# Mutating a minibinder against a HicB family antitoxin

The target was a type II toxin-antitoxin system HicB family antitoxin from Chloroflexota, possibly a single domain of that protein.

Target sequence: MSDSITLKAETRLVDGVYWSGLSDLGLESSGDSLDMVHEELVHVVRSWIEFQDTAGTLGYSLSVIGFLDVRDETEIHLEFLEDLA

Starting minibinder: MSEEENFERAKRAFLEVVRKKVREAIGGRLVRLETYEESEGDYWYFPFFAYVRQKDPENLGKEVLKLYIQMLRVDKKTMRLRRGALFIAIFRN

The predicted pose of the binder on its target:
Amino acid sequence: MSDSITLKAETRLVDGVYWSGLSDLGLESSGDSLDMVHEELVHVVRSWIEFQDTAGTLGYSLSVIGFLDVRDETEIHLEFLEDLA
Amino acid sequence: MSEEENFERAKRAFLEVVRKKVREAIGGRLVRLETYEESEGDYWYFPFFAYVRQKDPENLGKEVLKLYIQMLRVDKKTMRLRRGALFIAIFRN
């Protein structure tokens, strides 16, 4: 049983625009730089977590994508995977 | 107890959570800390954002930047405090 789960976002550069996202959750951001796209995804994910937590559905929503036994004290980590240049 | 007195109790409880989280980041360097207070409907909302640089255990000589985010909410009528999920964004620079 884990005290944390890790969401791994994929970041890509397509036609001069950075995209970063969590496909399992349908969450995505875009930006003109790596820092911008990552900052925006943090805000997107934070908003999603807060919405689910307030609705009482956070554990359920995470279980649907394979994270079992998420408890109140479980930490949610976000890491960014980058495409190699 | 007045609403103002209850707010100060809620804020004090929130700041203790923040202080504990900052202390738990010992071994890192707190770069930035933001706390906020919002009142909406039947609740007070207290989010915090703590930016901490830590040594990267996966890469010697490198650091990671961790952004700790958590929101507490307090029911104004019952004074019950609920801690939201602790969200940590990890940036490898």
């Amino acid at each position: 049983m884990s005290d944390s789960i890790t969401l791994k976002a994929e970041t890509r550069l397509v036609d001069g625009v950075y995209w970063s996202g969590l496909s399992d959750l349908g969450l995505e951001s875009s930006g003109d730089s790596l820092d911008m796209v990552h900052e925006e995804l943090v805000h997107v994910v934070r908003s999603w977590i807060e919405f689910q937590d307030t609705a009482g559905t956070l554990g359920y929503s995470l279980s649907v994508i394979g994270f079992l036994d998420v408890r109140d004290e479980t930490e949610i980590h976000l890491e960014f995977l980058e495409d190699l240049a | 107890m007045s609403e103002e007195e209850n707010f100060e109790r809620a804020k004090r409880a929130f700041l203790e959570v923040v202080r504990k989280k900052v202390r738990e980041a010992i071994g890192g360097r707190l770069v930035r800390l933001e706390t906020y207070e919002e009142s909406e409907g039947d609740y007070w909302y207290f989010p915090f954002f703590a930016y901490v640089r830590q040594k990267d255990p996966e890469n010697l000589g490198k650091e990671v930047l961790k952004l700790y985010i958590q929101m507490l909410r307090v029911d104004k009528k019952t004074m019950r405090l609920r801690r939201g999920a602790l969200f940590i964004a990890i940036f490898r620079n």

All structures and binding effects described here came from computation rather than measurement.

## 1. A89I

The A89I mutant was predicted to bind far more weakly than the starting design. Ala89, in the binder's fifth strand, had rested against Val42 of the target helix. With isoleucine there, the complex could not be modelled reliably. The space beside Val42 probably accommodated a methyl group but not a larger, branched side chain. The starting design remained the current lead.

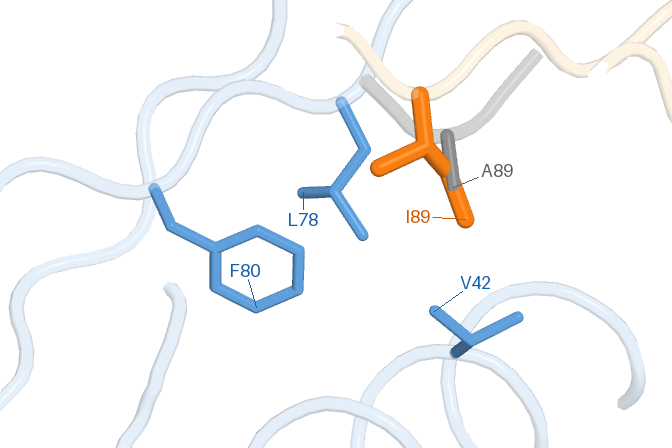
A89I near target Val42, Leu78 and Phe80, with the old side chain in gray, the new one in orange and target residues in blue. The close-ups each come from a single predicted structure, whose polar contacts are dashed; a bond that most other predictions lack is treated as absent in the text.

## 2. A85P

Predicted affinity increased with A85P. Ala85, in the loop before the binder's fifth strand, had made a backbone hydrogen bond to target Asp53. Proline, which lacks an amide hydrogen, gave up that bond and lay against target Ile49, Asp53 and Leu58. Binder Arg82 also gained a salt bridge to Asp53. The added nonpolar contact, perhaps helped by a stiffer loop, seemed to outweigh the lost bond. This mutant became the current lead.

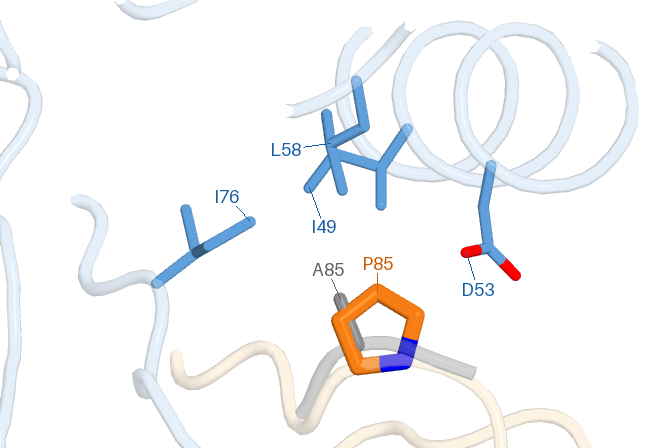
A85P with target Ile49, Asp53, Leu58 and Ile76.

## 3. F87W + I88S + I90F

This triple mutant came out far behind the current lead in the prediction. All three positions lay in the binder's fifth strand. Phe87 had sat among target Val45, Arg46, Ile49, Ile76 and Leu78. Ile88 and Ile90 had hydrogen-bonded through their backbones to the target strand, with their side chains covering target Glu75, His77 and Glu79.

No dependable binding mode emerged for the mutant. Tryptophan may have been too large for the Phe87 pocket, and serine offered less surface and lower strand propensity than isoleucine, but the effects could not be separated.

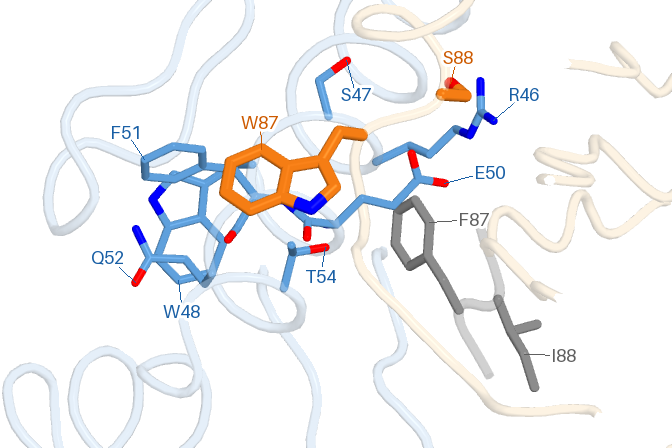
F87W and I88S, with the mutant laid onto the earlier design's pose near target Arg46, Glu50 and Thr54.

## 4. R73M + F87Y + R92K

Combining R73M, F87Y and R92K caused a large decrease in predicted affinity. In the current lead, binder Arg73 only grazed target Thr54, Phe87 filled its largely hydrophobic pocket, and Arg92 formed a salt bridge with target Glu79. The mutant's placement on the target was uncertain. Lysine preserved the positive charge at position 92, so the tyrosine hydroxyl, which is costly to bury without a partner, was a plausible but unproven cause.

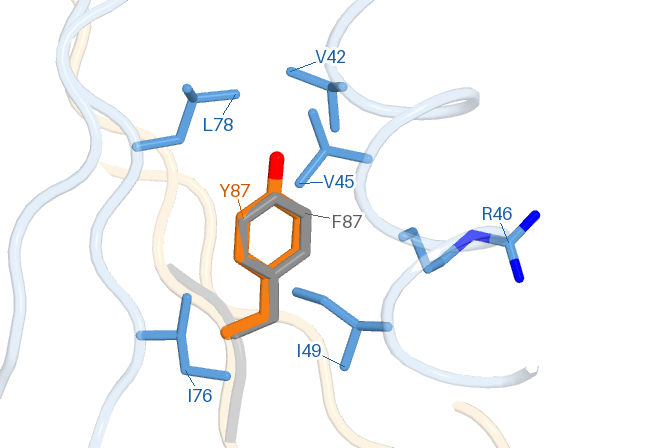
F87Y with target Val42, Val45, Arg46, Ile49, Ile76 and Leu78.

## 5. R82H + F87L + F91L

The mutant carrying R82H, F87L and F91L was predicted to bind more weakly, and it docked in a different pose. Binder position 82 exchanged its salt bridge with target Asp53 for contacts with Glu79 and Leu81, including a hydrogen bond to Glu79. Leu87 lay on target Glu75 and His77, outside the pocket that phenylalanine had occupied. Position 91 moved from target Val42 and Phe80 to Leu58, Thr74 and Ile76, and its backbone paired with Glu73 and Thr74.

Removing both aromatic rings may have loosened the anchoring that set the strand's alignment, although the simultaneous loss of Arg82 left the cause open.

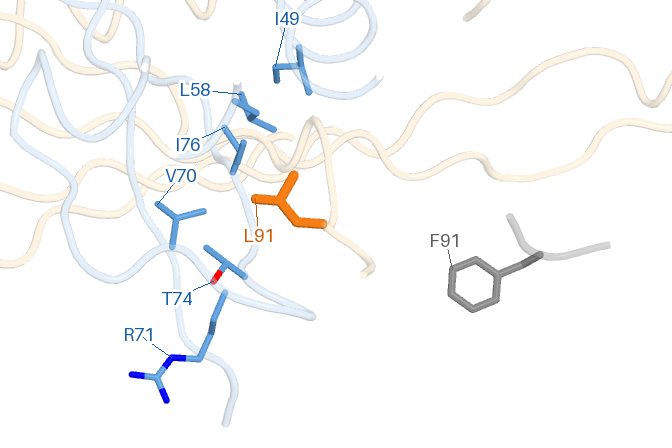
F91L, with the old binder laid onto the new pose, near target Leu58, Thr74 and Ile76.

## 6. R73M

On its own, R73M left predicted affinity essentially unchanged. Arg73, in the binder's third strand, had only brushed target Thr54, and methionine made a similarly faint contact with Asp53. Binder Met71 lost its contact with target Glu50 at no evident cost. The mutation was not kept, but its neutrality suggested that the large loss in mutant 4 stemmed from F87Y, R92K or both.

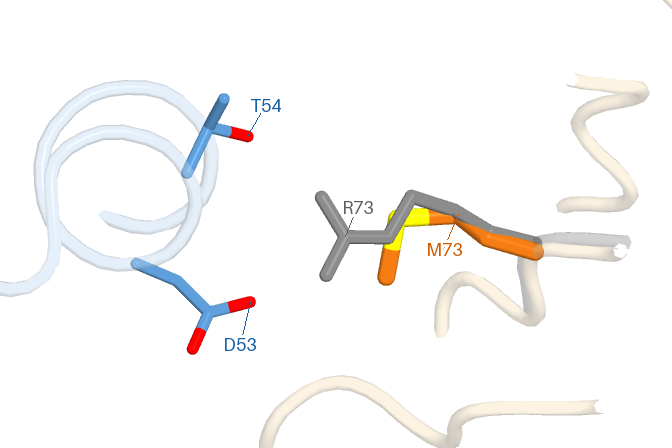
R73M with target Asp53 and Thr54.

## 7. F49Y + F87R + R92Q

Predicted affinity fell sharply with F49Y + F87R + R92Q. Phe49, in the binder's second strand, had leaned on target Arg46, while Phe87 occupied the pocket and Arg92 paired with target Glu79. The mutant yielded no trustworthy complex. Arginine at position 87 would have put a positive charge among hydrophobic residues and next to target Arg46, and glutamine at position 92 could not form a salt bridge. Either could have contributed, and the effect of F49Y remained unknown.

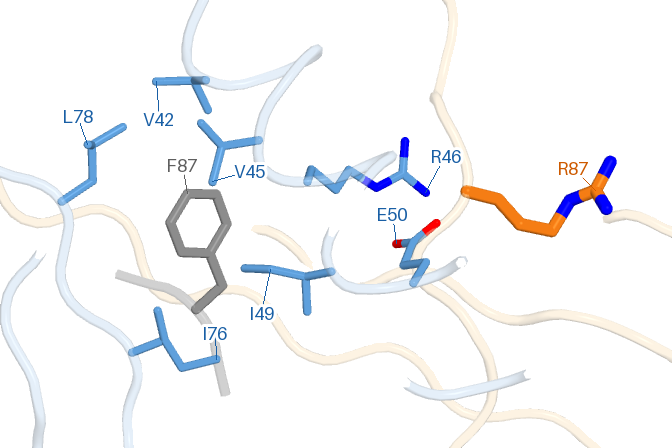
F87R, with the mutant laid onto the earlier design's pose, near target Val45, Arg46, Ile49, Ile76 and Leu78.

## 8. I69V + M71I + R82T

With I69V, M71I and R82T together, the binder was predicted to bind much more weakly. In its third strand, Val69 still contacted target Arg46 as isoleucine had, but Ile71 only skimmed Arg46 and Glu50, whereas methionine had lain against Glu50. Thr82 lost the salt bridge to target Asp53 and found no stable replacement. Elsewhere, binder Leu67 gained a contact with target Val42 and Ala89 lost one.

Each new side chain was shorter and branched close to the backbone. Together they probably reached the target helix less well, leaving its acidic patch poorly matched.

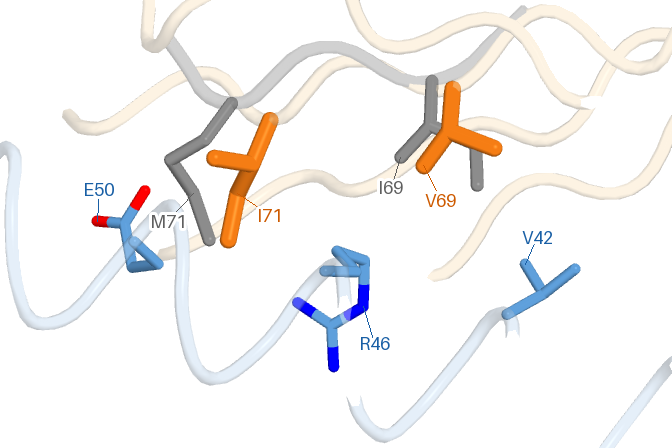
I69V and M71I with target Val42, Arg46 and Glu50.

## 9. P47Y + M71R + L72F

The P47Y + M71R + L72F mutant came out ahead in the prediction. Pro47, in the binder's second strand, had made marginal contact with target Arg46, whereas Tyr47 lay against Glu50. Arg71 retained methionine's contact with target Glu50, added hydrogen bonds to the Glu50 backbone and to Thr54, and formed a salt bridge with Asp53. Binder position 72 had no persistent target contact before or after. Binder Phe87 also picked up a contact with target Val42.

A long, positive side chain suited this acidic end of the helix, and replacing proline may have made the second strand more regular. Since no mutation was tested alone, the gain belonged to the set. All three were carried forward with A85P as the current lead.

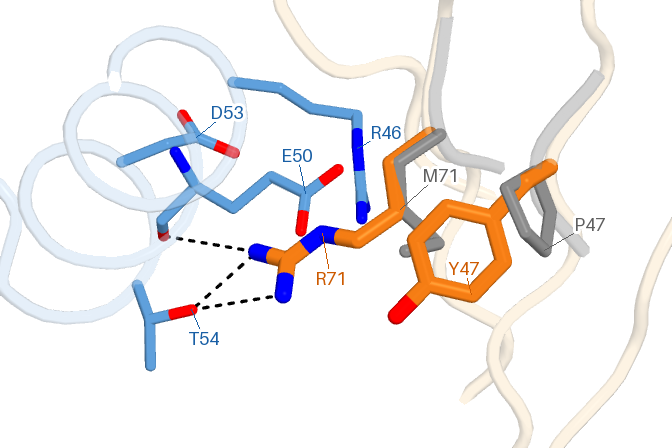
M71R and P47Y with target Arg46, Glu50, Asp53 and Thr54.

## 10. L86F + I88D + R92I

The prediction placed L86F + I88D + R92I far behind the current lead. Binder Leu86 and Ile88 had paired through their backbones with the target strand at Ile76 and Leu78, their side chains resting on Glu75 and His77, respectively. Arg92 had supplied the salt bridge to target Glu79.

The mutant could not be positioned with confidence. Aspartate is a poor strand former, and adding it while removing an arginine made this segment more negative opposite target Glu75 and Glu79. Both effects could have disrupted pairing, while the role of Phe86 was unresolved.

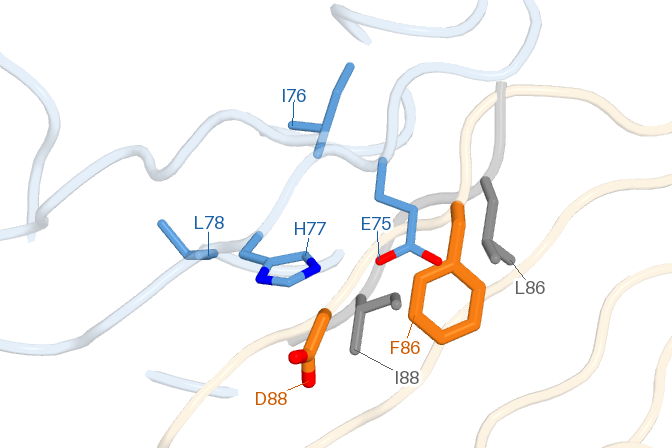
L86F and I88D with target Glu75, Ile76, His77 and Leu78.

## 11. A13L + I26P + K62R

Predicted affinity held about level with A13L + I26P + K62R. Position 13 lay in the binder's first helix and positions 26 and 62 in loops, and none engaged the target in either form. Binder Pro85 regained a contact with target Ile49 that the current lead lacked, without apparent benefit. The mutations were not retained.

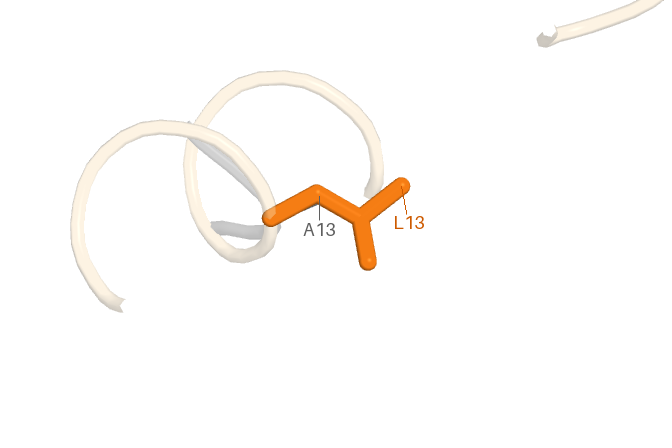
A13L, with no target residue close enough to be drawn.

## 12. K62R

Tested alone, K62R made no appreciable difference to the prediction. It exchanged one positive side chain for another in a binder loop, and neither made lasting contact with the target. The current lead kept Lys62.

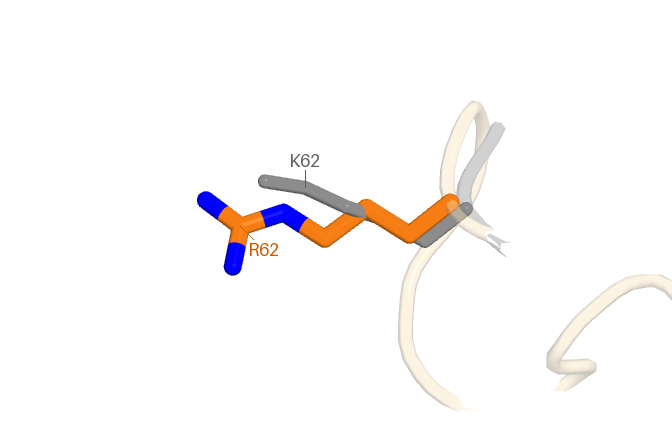
K62R, with no target residue within drawing range.

## 13. G61D

The G61D mutant was predicted to bind about as tightly as the current lead. Aspartate added a charge and restricted the backbone of the same binder loop, but like glycine it stayed clear of the target. It was not adopted.

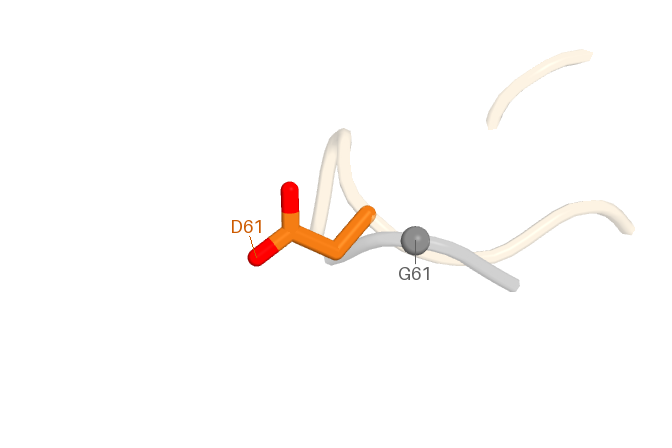
G61D, shown without target residues because none lay nearby.

## 14. V31I

V31I came out roughly even in the prediction. The mutation added a single carbon to a side chain in the binder's first strand, where neither valine nor isoleucine reached the target. Val31 was retained.

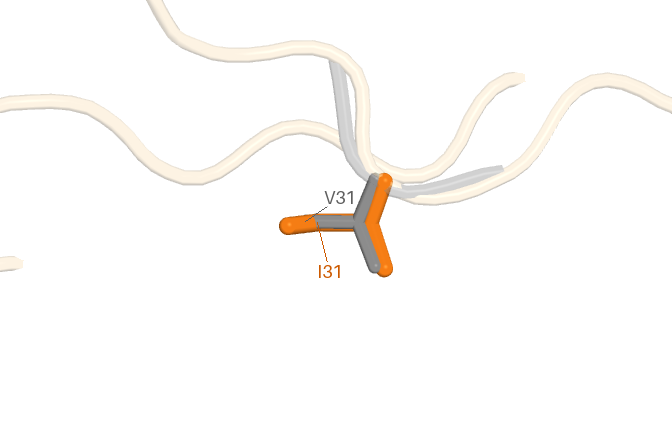
V31I, with no target residue near enough to appear.

## 15. L67V + R82Y + F91L

Little change in predicted affinity followed from L67V + R82Y + F91L. Binder Val67 lost the slight contact that leucine had made with target Val42. Leu91 kept the contact with target Phe80 but no longer reached Val42, and binder Ile90 lost its contact with target His77. Neither arginine nor tyrosine at binder position 82 engaged the target, since the earlier salt bridge was already absent from the current lead, where Arg71 paired with Asp53.

The tolerance of Leu91 hinted that the shifted pose of mutant 5 owed more to F87L or R82H, although the backgrounds differed. The current lead was unchanged.

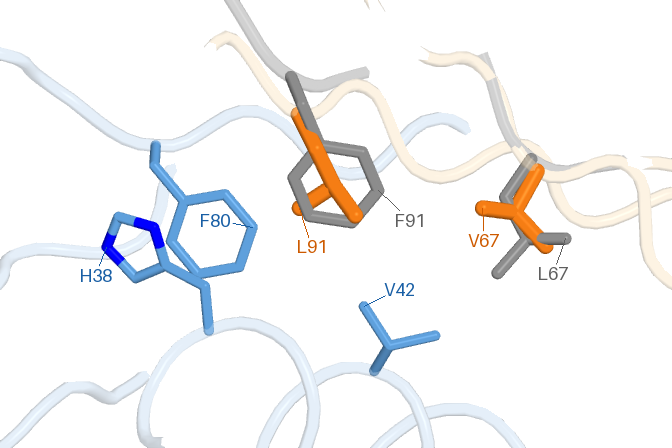
F91L and L67V with target His38, Val42 and Phe80.

## 16. V22A

For V22A, predicted affinity stayed about the same. Position 22, in the binder's first helix, did not touch the target with either side chain. Binder Arg73 gained a salt bridge to target Asp53, a distant change that the mutation did not readily explain. The mutation was not carried forward.

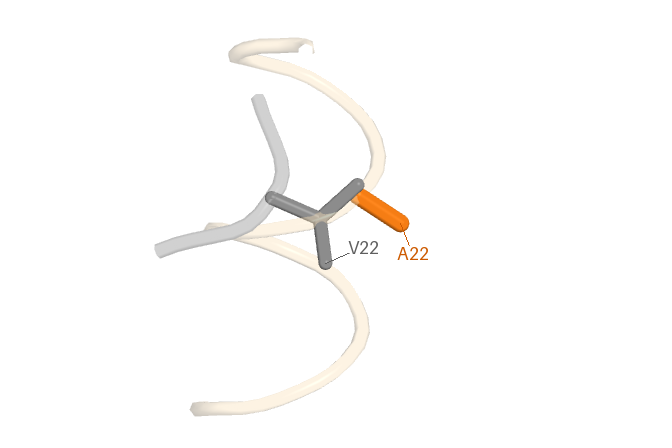
V22A, with no target residue in close range.

## Final design and preferences of the target

The best design overall was mutant 9, which carried P47Y, M71R, L72F and A85P. It was predicted to bind far more tightly than the starting design, through a confidently modelled interface.

Final sequence: MSEEENFERAKRAFLEVVRKKVREAIGGRLVRLETYEESEGDYWYFYFFAYVRQKDPENLGKEVLKLYIQRFRVDKKTMRLRRGPLFIAIFRN

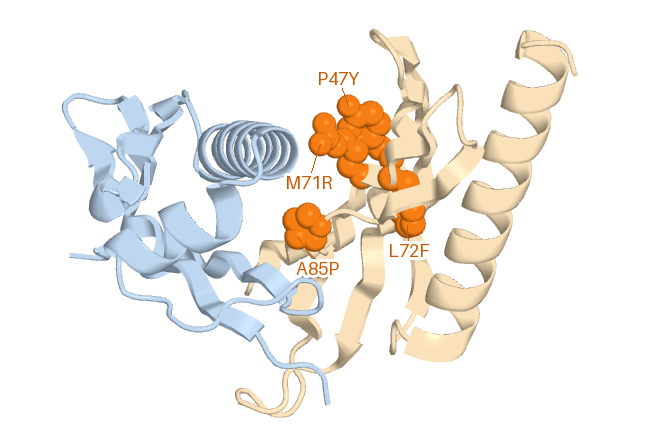
The whole final complex, with the target in pale blue, the binder in pale orange and side chains that differ from the start as orange spheres.

The predictions favored a binder strand that paired with the target backbone at Ile76 and Leu78, using the nonpolar residues Leu86, Ile88 and Ile90, with Arg92 meeting target Glu79. Binder Phe87 filled the pocket between the target's helix and strand, and every mutant that replaced it fell behind, although each carried other mutations. Position 89 appeared to need a small side chain against target Val42, while position 91 accepted phenylalanine or leucine beside target Phe80.

Along the target helix, the predictions favored proline at binder position 85, near Asp53 and Leu58, with Phe49 and Ile69 retained against Arg46. The acidic patch of Glu50 and Asp53, together with Thr54, was best matched by the mutant that introduced Arg71 and Tyr47.

They argued against bulk at position 89 and, less directly, against replacing Phe87, putting serine or aspartate at position 88, and shortening the side chains facing the helix. Mutations confined to positions away from the interface brought no predicted gain.